User: The target is a STAS/SEC14 domain-containing protein from Cytophagales, or possibly one domain of it.

Target sequence: MILYQKPYLTIEHDESLSCLIQRWKGFATSDQFREGIKQSVLYFEEKKINKLISDTKDFAVVKKDDTDWVASHATPIMVKNGLKYMAFILPTNVFTQVSVNNFKSKADDILQIQYFDDYSKAIHWLSSL

Starting minibinder: MKKFTKRQWRLIRLYVEYLFPGDDEVMDELETLSEEDIAELLAAARANYAANPKEFEELERER

The two are predicted to dock like this:
């Protein structure tokens, strides 16, 4: 079920998997990115969801201040509201390693994160839980 | 092999500074990237500038 749709972000809810799916594409400004994350937080508050897919394969790199904000503010709220398992589908852009290390260093302590280069592998993992 | 212009490199470096302020290690990594990676980064820089030119104008003015 599509809950939110913009040129740069589609948010879907897979009820059978209890999973929220973020499909990031192209580019978003800092404000647009944070708005999409805030919507995701609201869905964790409204619904019984314990899994998140963040698919950034075709998405531009996110500036450090915004990834810091997600890791330090938004993610803890989602965890408080039930998030336990996150599949992060890595971007193919030039700074994948920097973005991954930055997010991982702040989020590893509060939820189980697995990293994938492929959506099907992410679904397979989450389905096995 | 087509090289990137001075103007294109200026925009790329401005964008990397916007993404990772003051990170000299990331800035140095630019020199190791393939042309395909640089072209992708340039496209993202142009999209960001078009969508939010005020942030780039402020960063450019501070430099």
């Amino acid at each position: 079920m599509i809950l939110y749709q913009k040129p740069y972000l589609t948010i879907e809810h897979d009820e059978s998997l209890s999973c929220l799916i973020q499909r990031w594409k192209g580019f978003a400004t800092s404000d647009q990115f944070r708005e999409g994350i805030k919507q995701s937080v609201l869905y964790f508050e409204e619904k019984k969801i314990n899994k998140l897919i963040s698919d950034t394969k075709d998405f531009a790199v996110v500036k450090k201040d915004d990834t810091d904000w997600v890791a330090s503010h938004a993610t803890p709220i989602m965890v408080k509201n039930g998030l336990k398992y996150m599949a992060f589908i890595l971007p193919t852009n030039v700074f994948t390693q920097v973005s991954v290390n930055n997010f991982k260093s702040k989020a590893d302590d509060i939820l189980q994160i697995q990293y994938f280069d492929d959506y099907s592998k992410a679904i397979h993992w989450l389905s096995s839980l | 092999m087509k090289k990137f212009t001075k103007r294109q490199w200026r925009l790329i470096r401005l964008y990397v500074e916007y993404l990772f302020p003051g990170d000299d290690e990331v800035m140095d990594e630019l020199e190791t990237l393939s042309e395909e990676d640089i072209a992708e980064l340039l496209a993202a820089a142009r999209a960001n500038y078009a969508a939010n030119p005020k942030e780039f104008e402020e960063l450019e003015r501070e430099r």

Reply: Every structure and outcome here is a computed prediction, untested by experiment.

User: Should E40L/A43L be considered a downgrade from the starting binder?

Reply: No, it is a predicted upgrade and becomes the best design so far. The starting binder has no reliable placement on the target. Now, from helix 3, L40 rests against the target's G26 and A60, and L43 against its F27. Leucines plausibly cover this nonpolar patch better than a charged glutamate and a small alanine, though neither mutation can be credited alone.

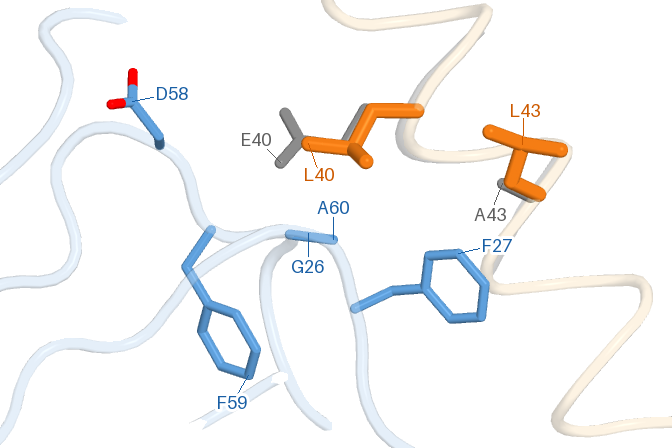
E40L/A43L near the target's G26, F27 and A60, with the old binder overlaid on the new pose, old side chains gray, new ones orange and target residues blue. Only one of the repeated predictions is pictured each time, with dashes for its possible hydrogen bonds; a bond that most other predictions lack is treated as absent in the text.

User: Does L19Y reduce how well the binder holds onto the target?

Reply: Yes, the predicted hold is greatly reduced. L19, in binder helix 1, touches the target's V62 and K63 and forms a backbone-to-backbone hydrogen bond with its K64. With tyrosine, no dependable pose remains. The larger ring may keep the backbones from meeting.

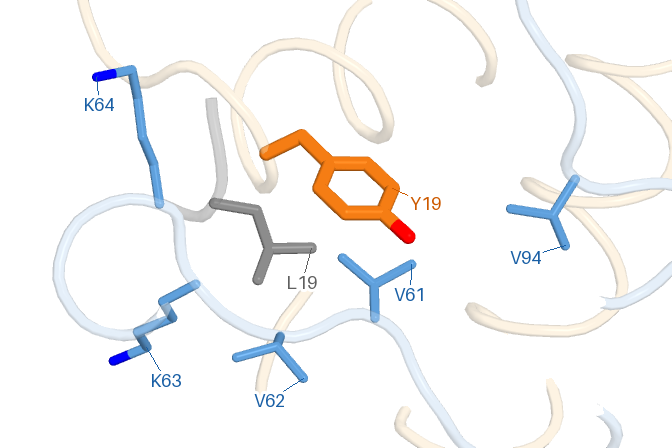
L19Y beside the target's V62, K63 and K64.

User: Does F20Y/A51G bring about stronger binding than the best design so far?

Reply: No, predicted binding weakens sharply. The binder's loop residue F20 lies against the target's V61, K64 and V98, and A51 in helix 3 meets its T29. The variant has no convincing placement. Tyrosine may push a hydroxyl into greasy surroundings, while glycine removes a methyl and can loosen a helix. Either could be responsible.

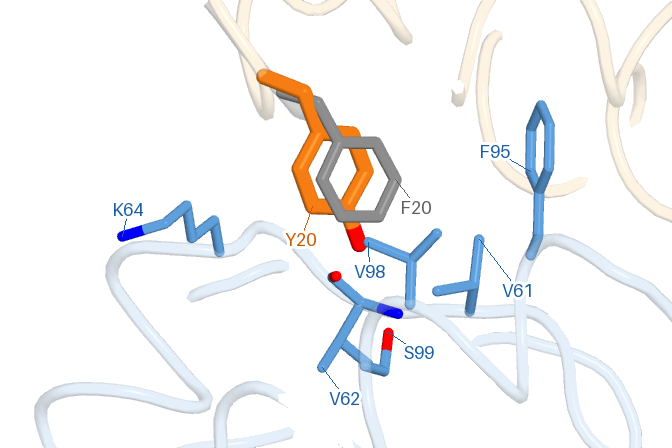
F20Y near the target's V61, K64 and V98, with the variant overlaid on the earlier pose.

User: L19F would impair recognition of the target. True?

Reply: True, predicted recognition is severely impaired. Leucine's contacts with the target's V62, K63 and K64 again give way to an uncertain pose. Phenylalanine has no hydroxyl, so the trouble it shares with tyrosine is probably the bulky, flat ring.

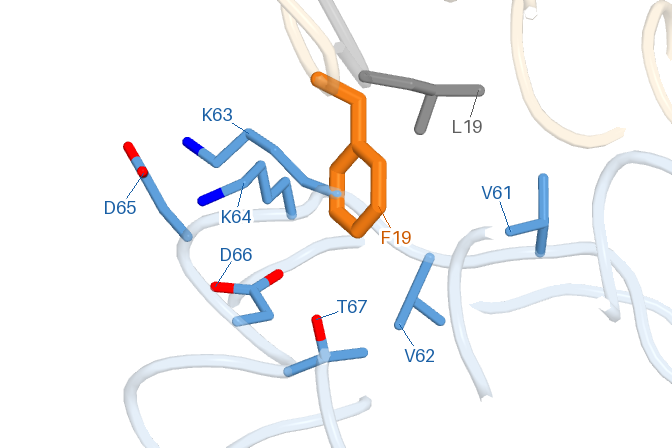
L19F near the target's V62, K63 and K64, with the variant overlaid on the earlier pose.

User: Is N48E a downgrade from the best design so far?

Reply: Yes, a large predicted downgrade. N48, in binder helix 3, hydrogen-bonds to the target's backbone at A28 and S30 and touches its T29. With glutamate, the binder finds no reliable position. Asparagine can both donate and accept hydrogen bonds, whereas the longer, charged glutamate only accepts, which may not suit this stretch of backbone.

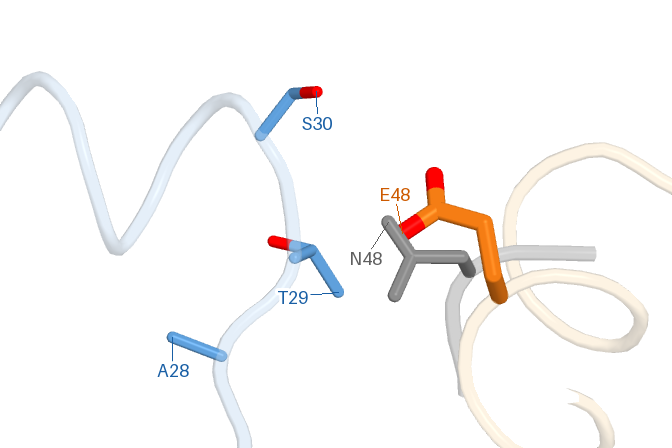
N48E beside the target's A28, T29 and S30.

User: Does M27L loosen the binder's hold?

Reply: No, the predicted hold becomes firmer, making this the best design so far. Neither methionine nor leucine at this helix 2 position touches the target consistently, so contacts do not explain the gain. Leucine may steady the binder's own fold.

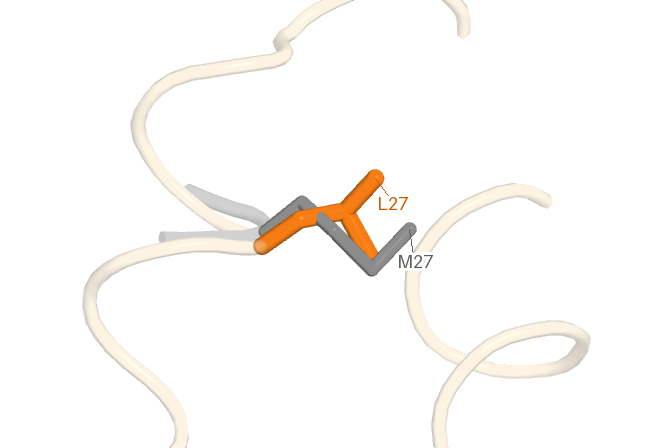
M27L, with no target residue close enough to draw.

User: Does adding L33A bring about stronger binding?

Reply: Yes, much stronger predicted binding results, and the mutation is carried forward. In a binder loop, L33 touches the target's N93 and F95, while A33 touches only F95. The binder's D37 gains hydrogen bonds to the target's N93, one involving backbone, and its E29 reaches F95. Meanwhile, binder residues V16 and F20 leave F95, and L19 leaves the target's V62. The smaller side chain seems to let the binder resettle with D37 against the target.

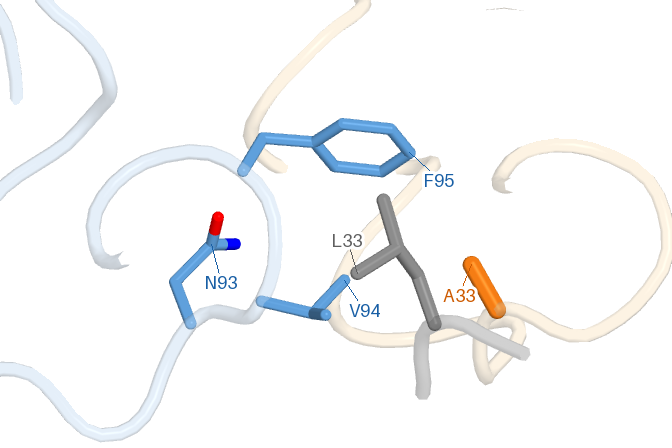
L33A near the target's N93, V94 and F95.

User: Y18E/A51T would impair recognition. True?

Reply: True, predicted recognition is impaired. In binder helix 1, E18 keeps tyrosine's contact with the target's K63 and adds a salt bridge, but T51 only grazes the target's T29, which alanine sits against. The binder's Y15 gains the target's V61 and I38 gains F95, while F20 loses K64 and D37 loses hydrogen bonds involving backbone at N93 and V94. The salt bridge evidently does not compensate, though the blame cannot be divided between the mutations.

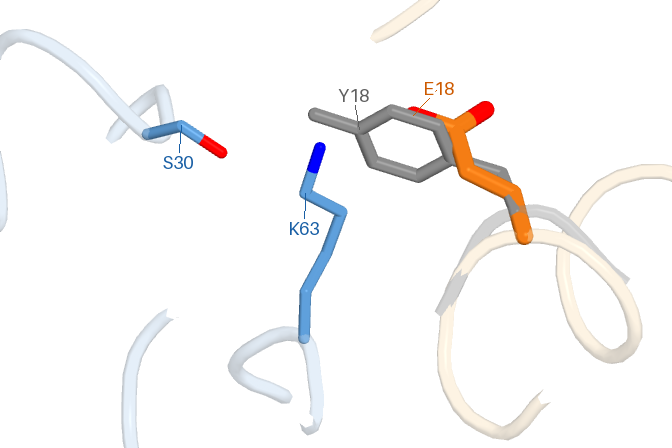
Y18E with the target's S30 and K63.

User: Should N48D count as a downgrade?

Reply: Yes, it is a predicted downgrade. The binder's N48 hydrogen-bonds to the target's A28 backbone and touches T29, whereas aspartate only contacts F27. The binder's Y18 gains a hydrogen bond to the target's K63, but F20 loses K64, and L40 loses A60 and N93. Aspartate is about the size of asparagine, so the missing donor or added charge, both shared with glutamate, is the likely problem.

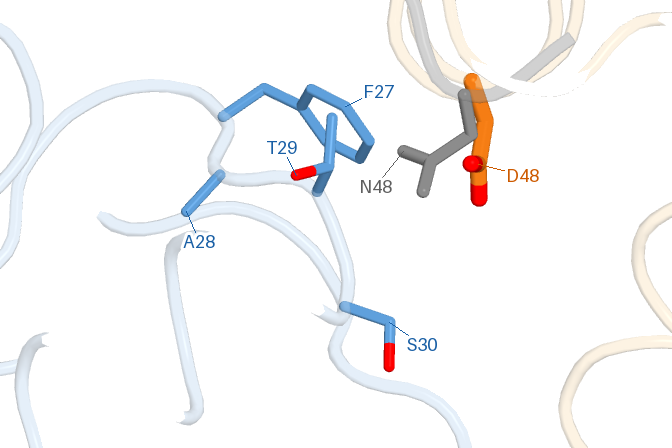
N48D near the target's F27, A28, T29 and S30.

User: Does L19Y/E29A reduce the hold on the target?

Reply: Yes, the predicted hold drops steeply. In the best design so far, L19 touches the target's V61 and K63 and bonds to its K64 backbone, while E29 in helix 2 leans on its F95. The variant has no trustworthy pose. Tyrosine's earlier result makes it a suspect, but the effect of E29A is not isolated.

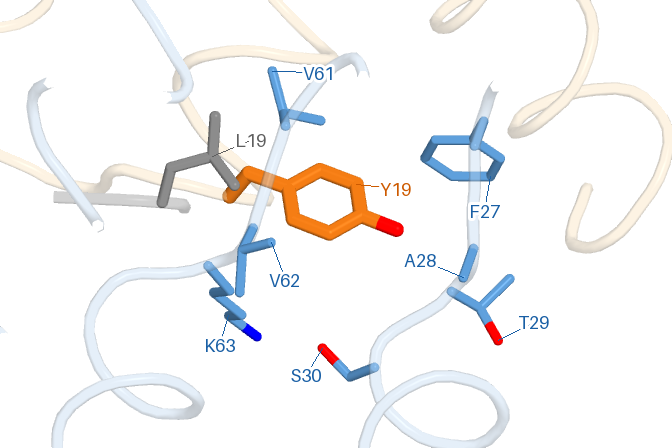
L19Y near the target's V61, V62 and K63.

User: Does L19Y alone strengthen binding in the best design so far?

Reply: No, predicted binding is far weaker. Even with the binder's E29 intact, the pose becomes uncertain, with no dependable replacement for leucine's contacts at the target's V61, K63 and K64. Adding M27L and L33A has apparently made no room for a ring here.

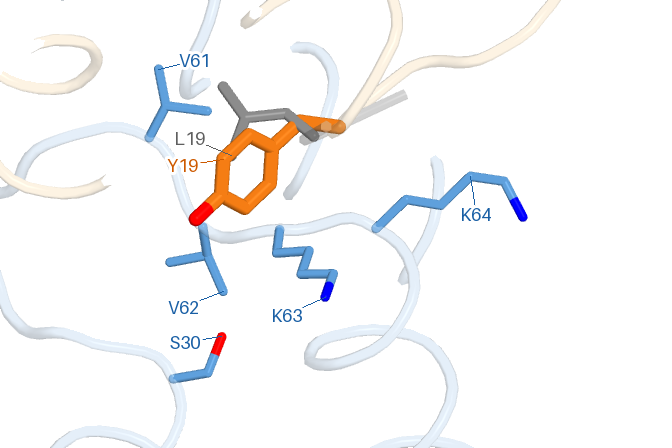
L19Y beside the target's V61, K63 and K64.

User: L30F would impair recognition. True?

Reply: Not true; predicted recognition stays about steady, and the best design so far keeps L30. Both side chains reach from binder helix 2 to the target's F95. The binder's E29 gains the target's V98 while its V26 loses F95, which looks like an even trade.

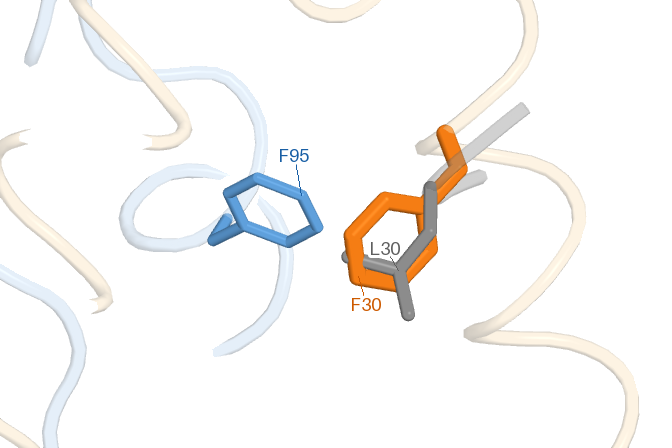
L30F beside the target's F95.

User: Is I38F a downgrade?

Reply: Yes, a large predicted downgrade. I38, in binder helix 3, only brushes the target's F95, and phenylalanine makes no lasting target contact. The binder's V26 also loses F95, but that happens harmlessly with L30F, so the contacts explain little. The ring may disturb how the binder's helices fit together.

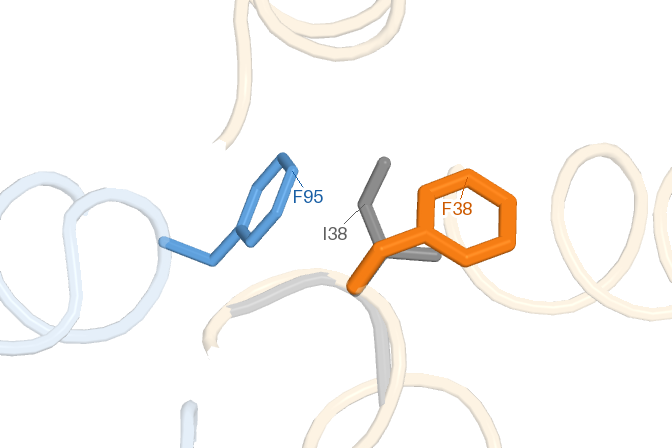
I38F near the target's F95.

User: Does D37T weaken the binder's hold?

Reply: Yes, the predicted hold is much reduced. D37, in binder helix 3, lies against the target's N93, V94 and F95, hydrogen-bonding to N93 and the V94 backbone. Threonine still touches N93 and F95 but loses those bonds, and the binder's L40 also leaves N93. A hydroxyl on a branched side chain apparently cannot replace the carboxylate's reach and hydrogen bonding.

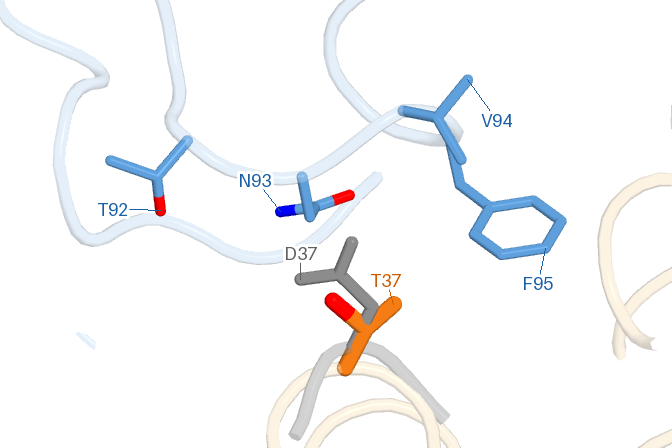
D37T near the target's N93, V94 and F95.

User: Does F20L bring about stronger binding?

Reply: No, predicted binding weakens greatly. Leucine keeps phenylalanine's contacts with the target's K64 and V98 but misses V61. The binder's L19 gains the target's V62 and I38 gains F95, yet D37 loses its backbone hydrogen bond with N93, and L40 loses N93 too. The full ring is probably needed to span this site and seat the binder.

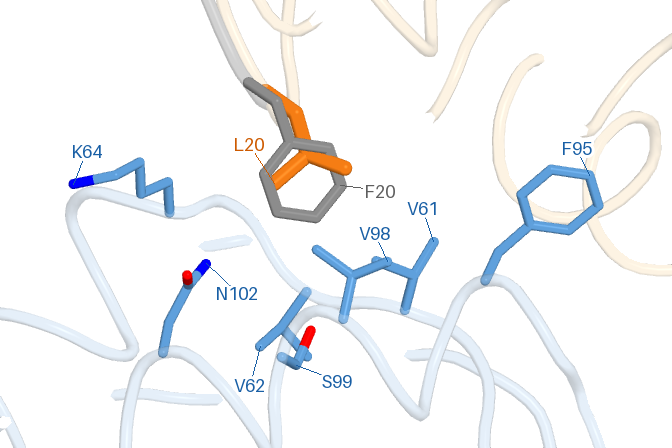
F20L among the target's V61, K64 and V98.

User: Q8F would impair recognition. True?

Reply: True, predicted recognition suffers. Neither side chain at this position in binder helix 1 has a stable target contact, and the only contact change is that the binder's I38 settles against the target's F95. The contacts do not account for the decline.

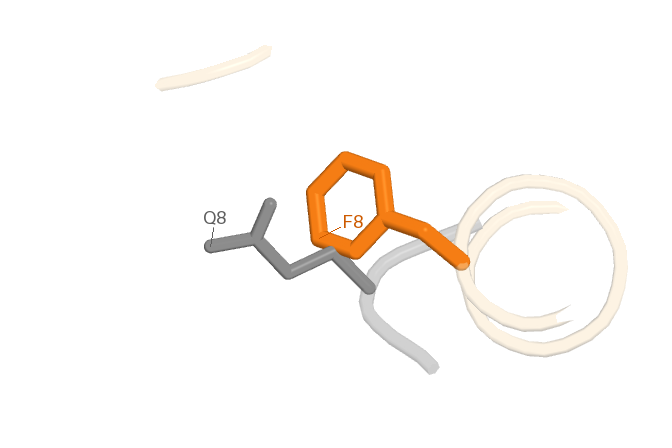
Q8F, with the old binder overlaid on the new pose and no target residue close enough to draw.

User: Should L30W be considered a downgrade?

Reply: Yes, a large predicted downgrade. Tryptophan still touches the target's F95 and, as with L30F, the binder's E29 gains V98 while V26 loses F95. This time, however, the binder's D37 also loses its bond to the target's V94 backbone, and L40 loses N93. The site seems to accept one ring, while tryptophan's larger double ring may displace helix 3.

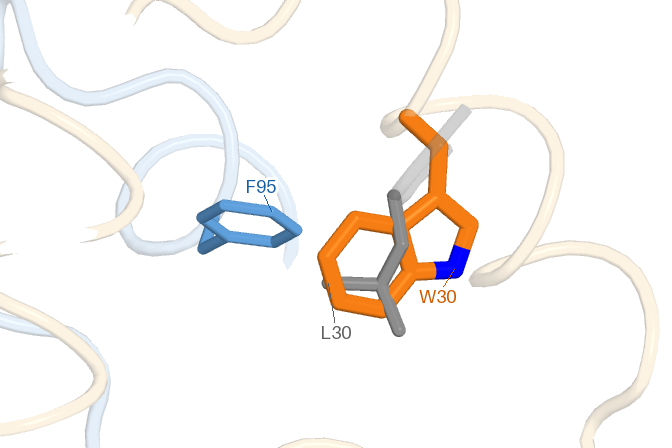
L30W beside the target's F95.

User: Does L19Y/N48D reduce how well the binder holds on?

Reply: Yes, the predicted hold is far weaker. The binder's L19 normally meets the target's V61, K63 and K64, and its N48 meets A28 and T29. With both replaced, no credible pose emerges. Each mutation is unfavorable alone, and L19Y by itself is enough to unsettle the pose.

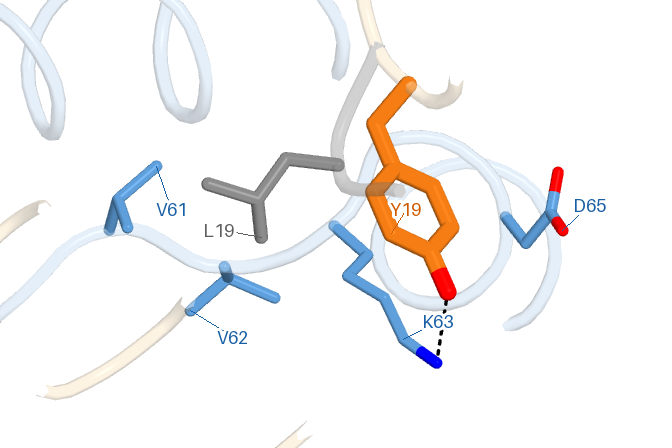
L19Y near the target's V61, V62 and K63.

User: Which design is best overall, and what does this target want from a binder?

Reply: The best is M27L/L33A/E40L/A43L, which has a confidently modelled interface and is predicted to be far better than the start.

Final sequence: MKKFTKRQWRLIRLYVEYLFPGDDEVLDELETASEEDIALLLLAARANYAANPKEFEELERER

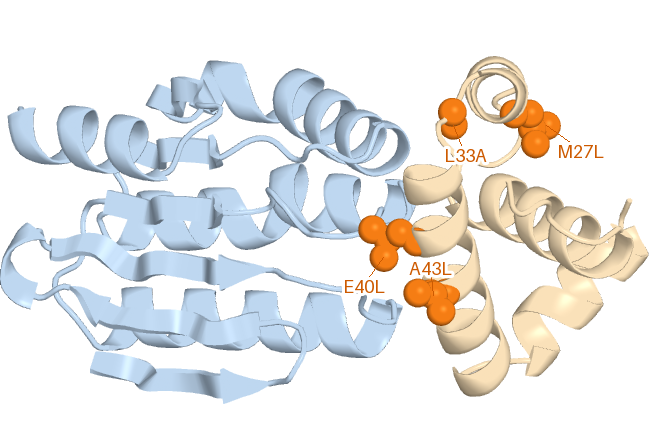
The whole final complex, with the target pale blue, the binder pale orange and side chains that differ from the start as orange spheres.

The predictions favor nonpolar cover for the target's two phenylalanines. Binder residues V26, E29, L30, A33 and L41 surround the target's F95, with small alanine preferred to leucine at 33, and leucine or phenylalanine suiting 30. The binder's L43, A44 and A47 cover the target's F27, while L40 meets its A60 and N93.

Along the target's V61 to K64 stretch, they favor leucine at binder position 19, whose backbone bonds to K64, and phenylalanine at 20, which also reaches V98. The binder's Y18 and E55 flank the target's K63, E55 through a salt bridge. The favored polar anchors are aspartate at binder position 37, for the target's N93 and V94, and asparagine at 48, for its A28 backbone, with the binder's A51 nearby against T29.

The predictions argue against rings at binder positions 8, 19 and 38, tryptophan at 30, leucine at 20, threonine at 37 and acidic side chains at 48. Overall, they favor closely sized nonpolar side chains that leave the hydrogen bonds at 19, 37 and 48 intact.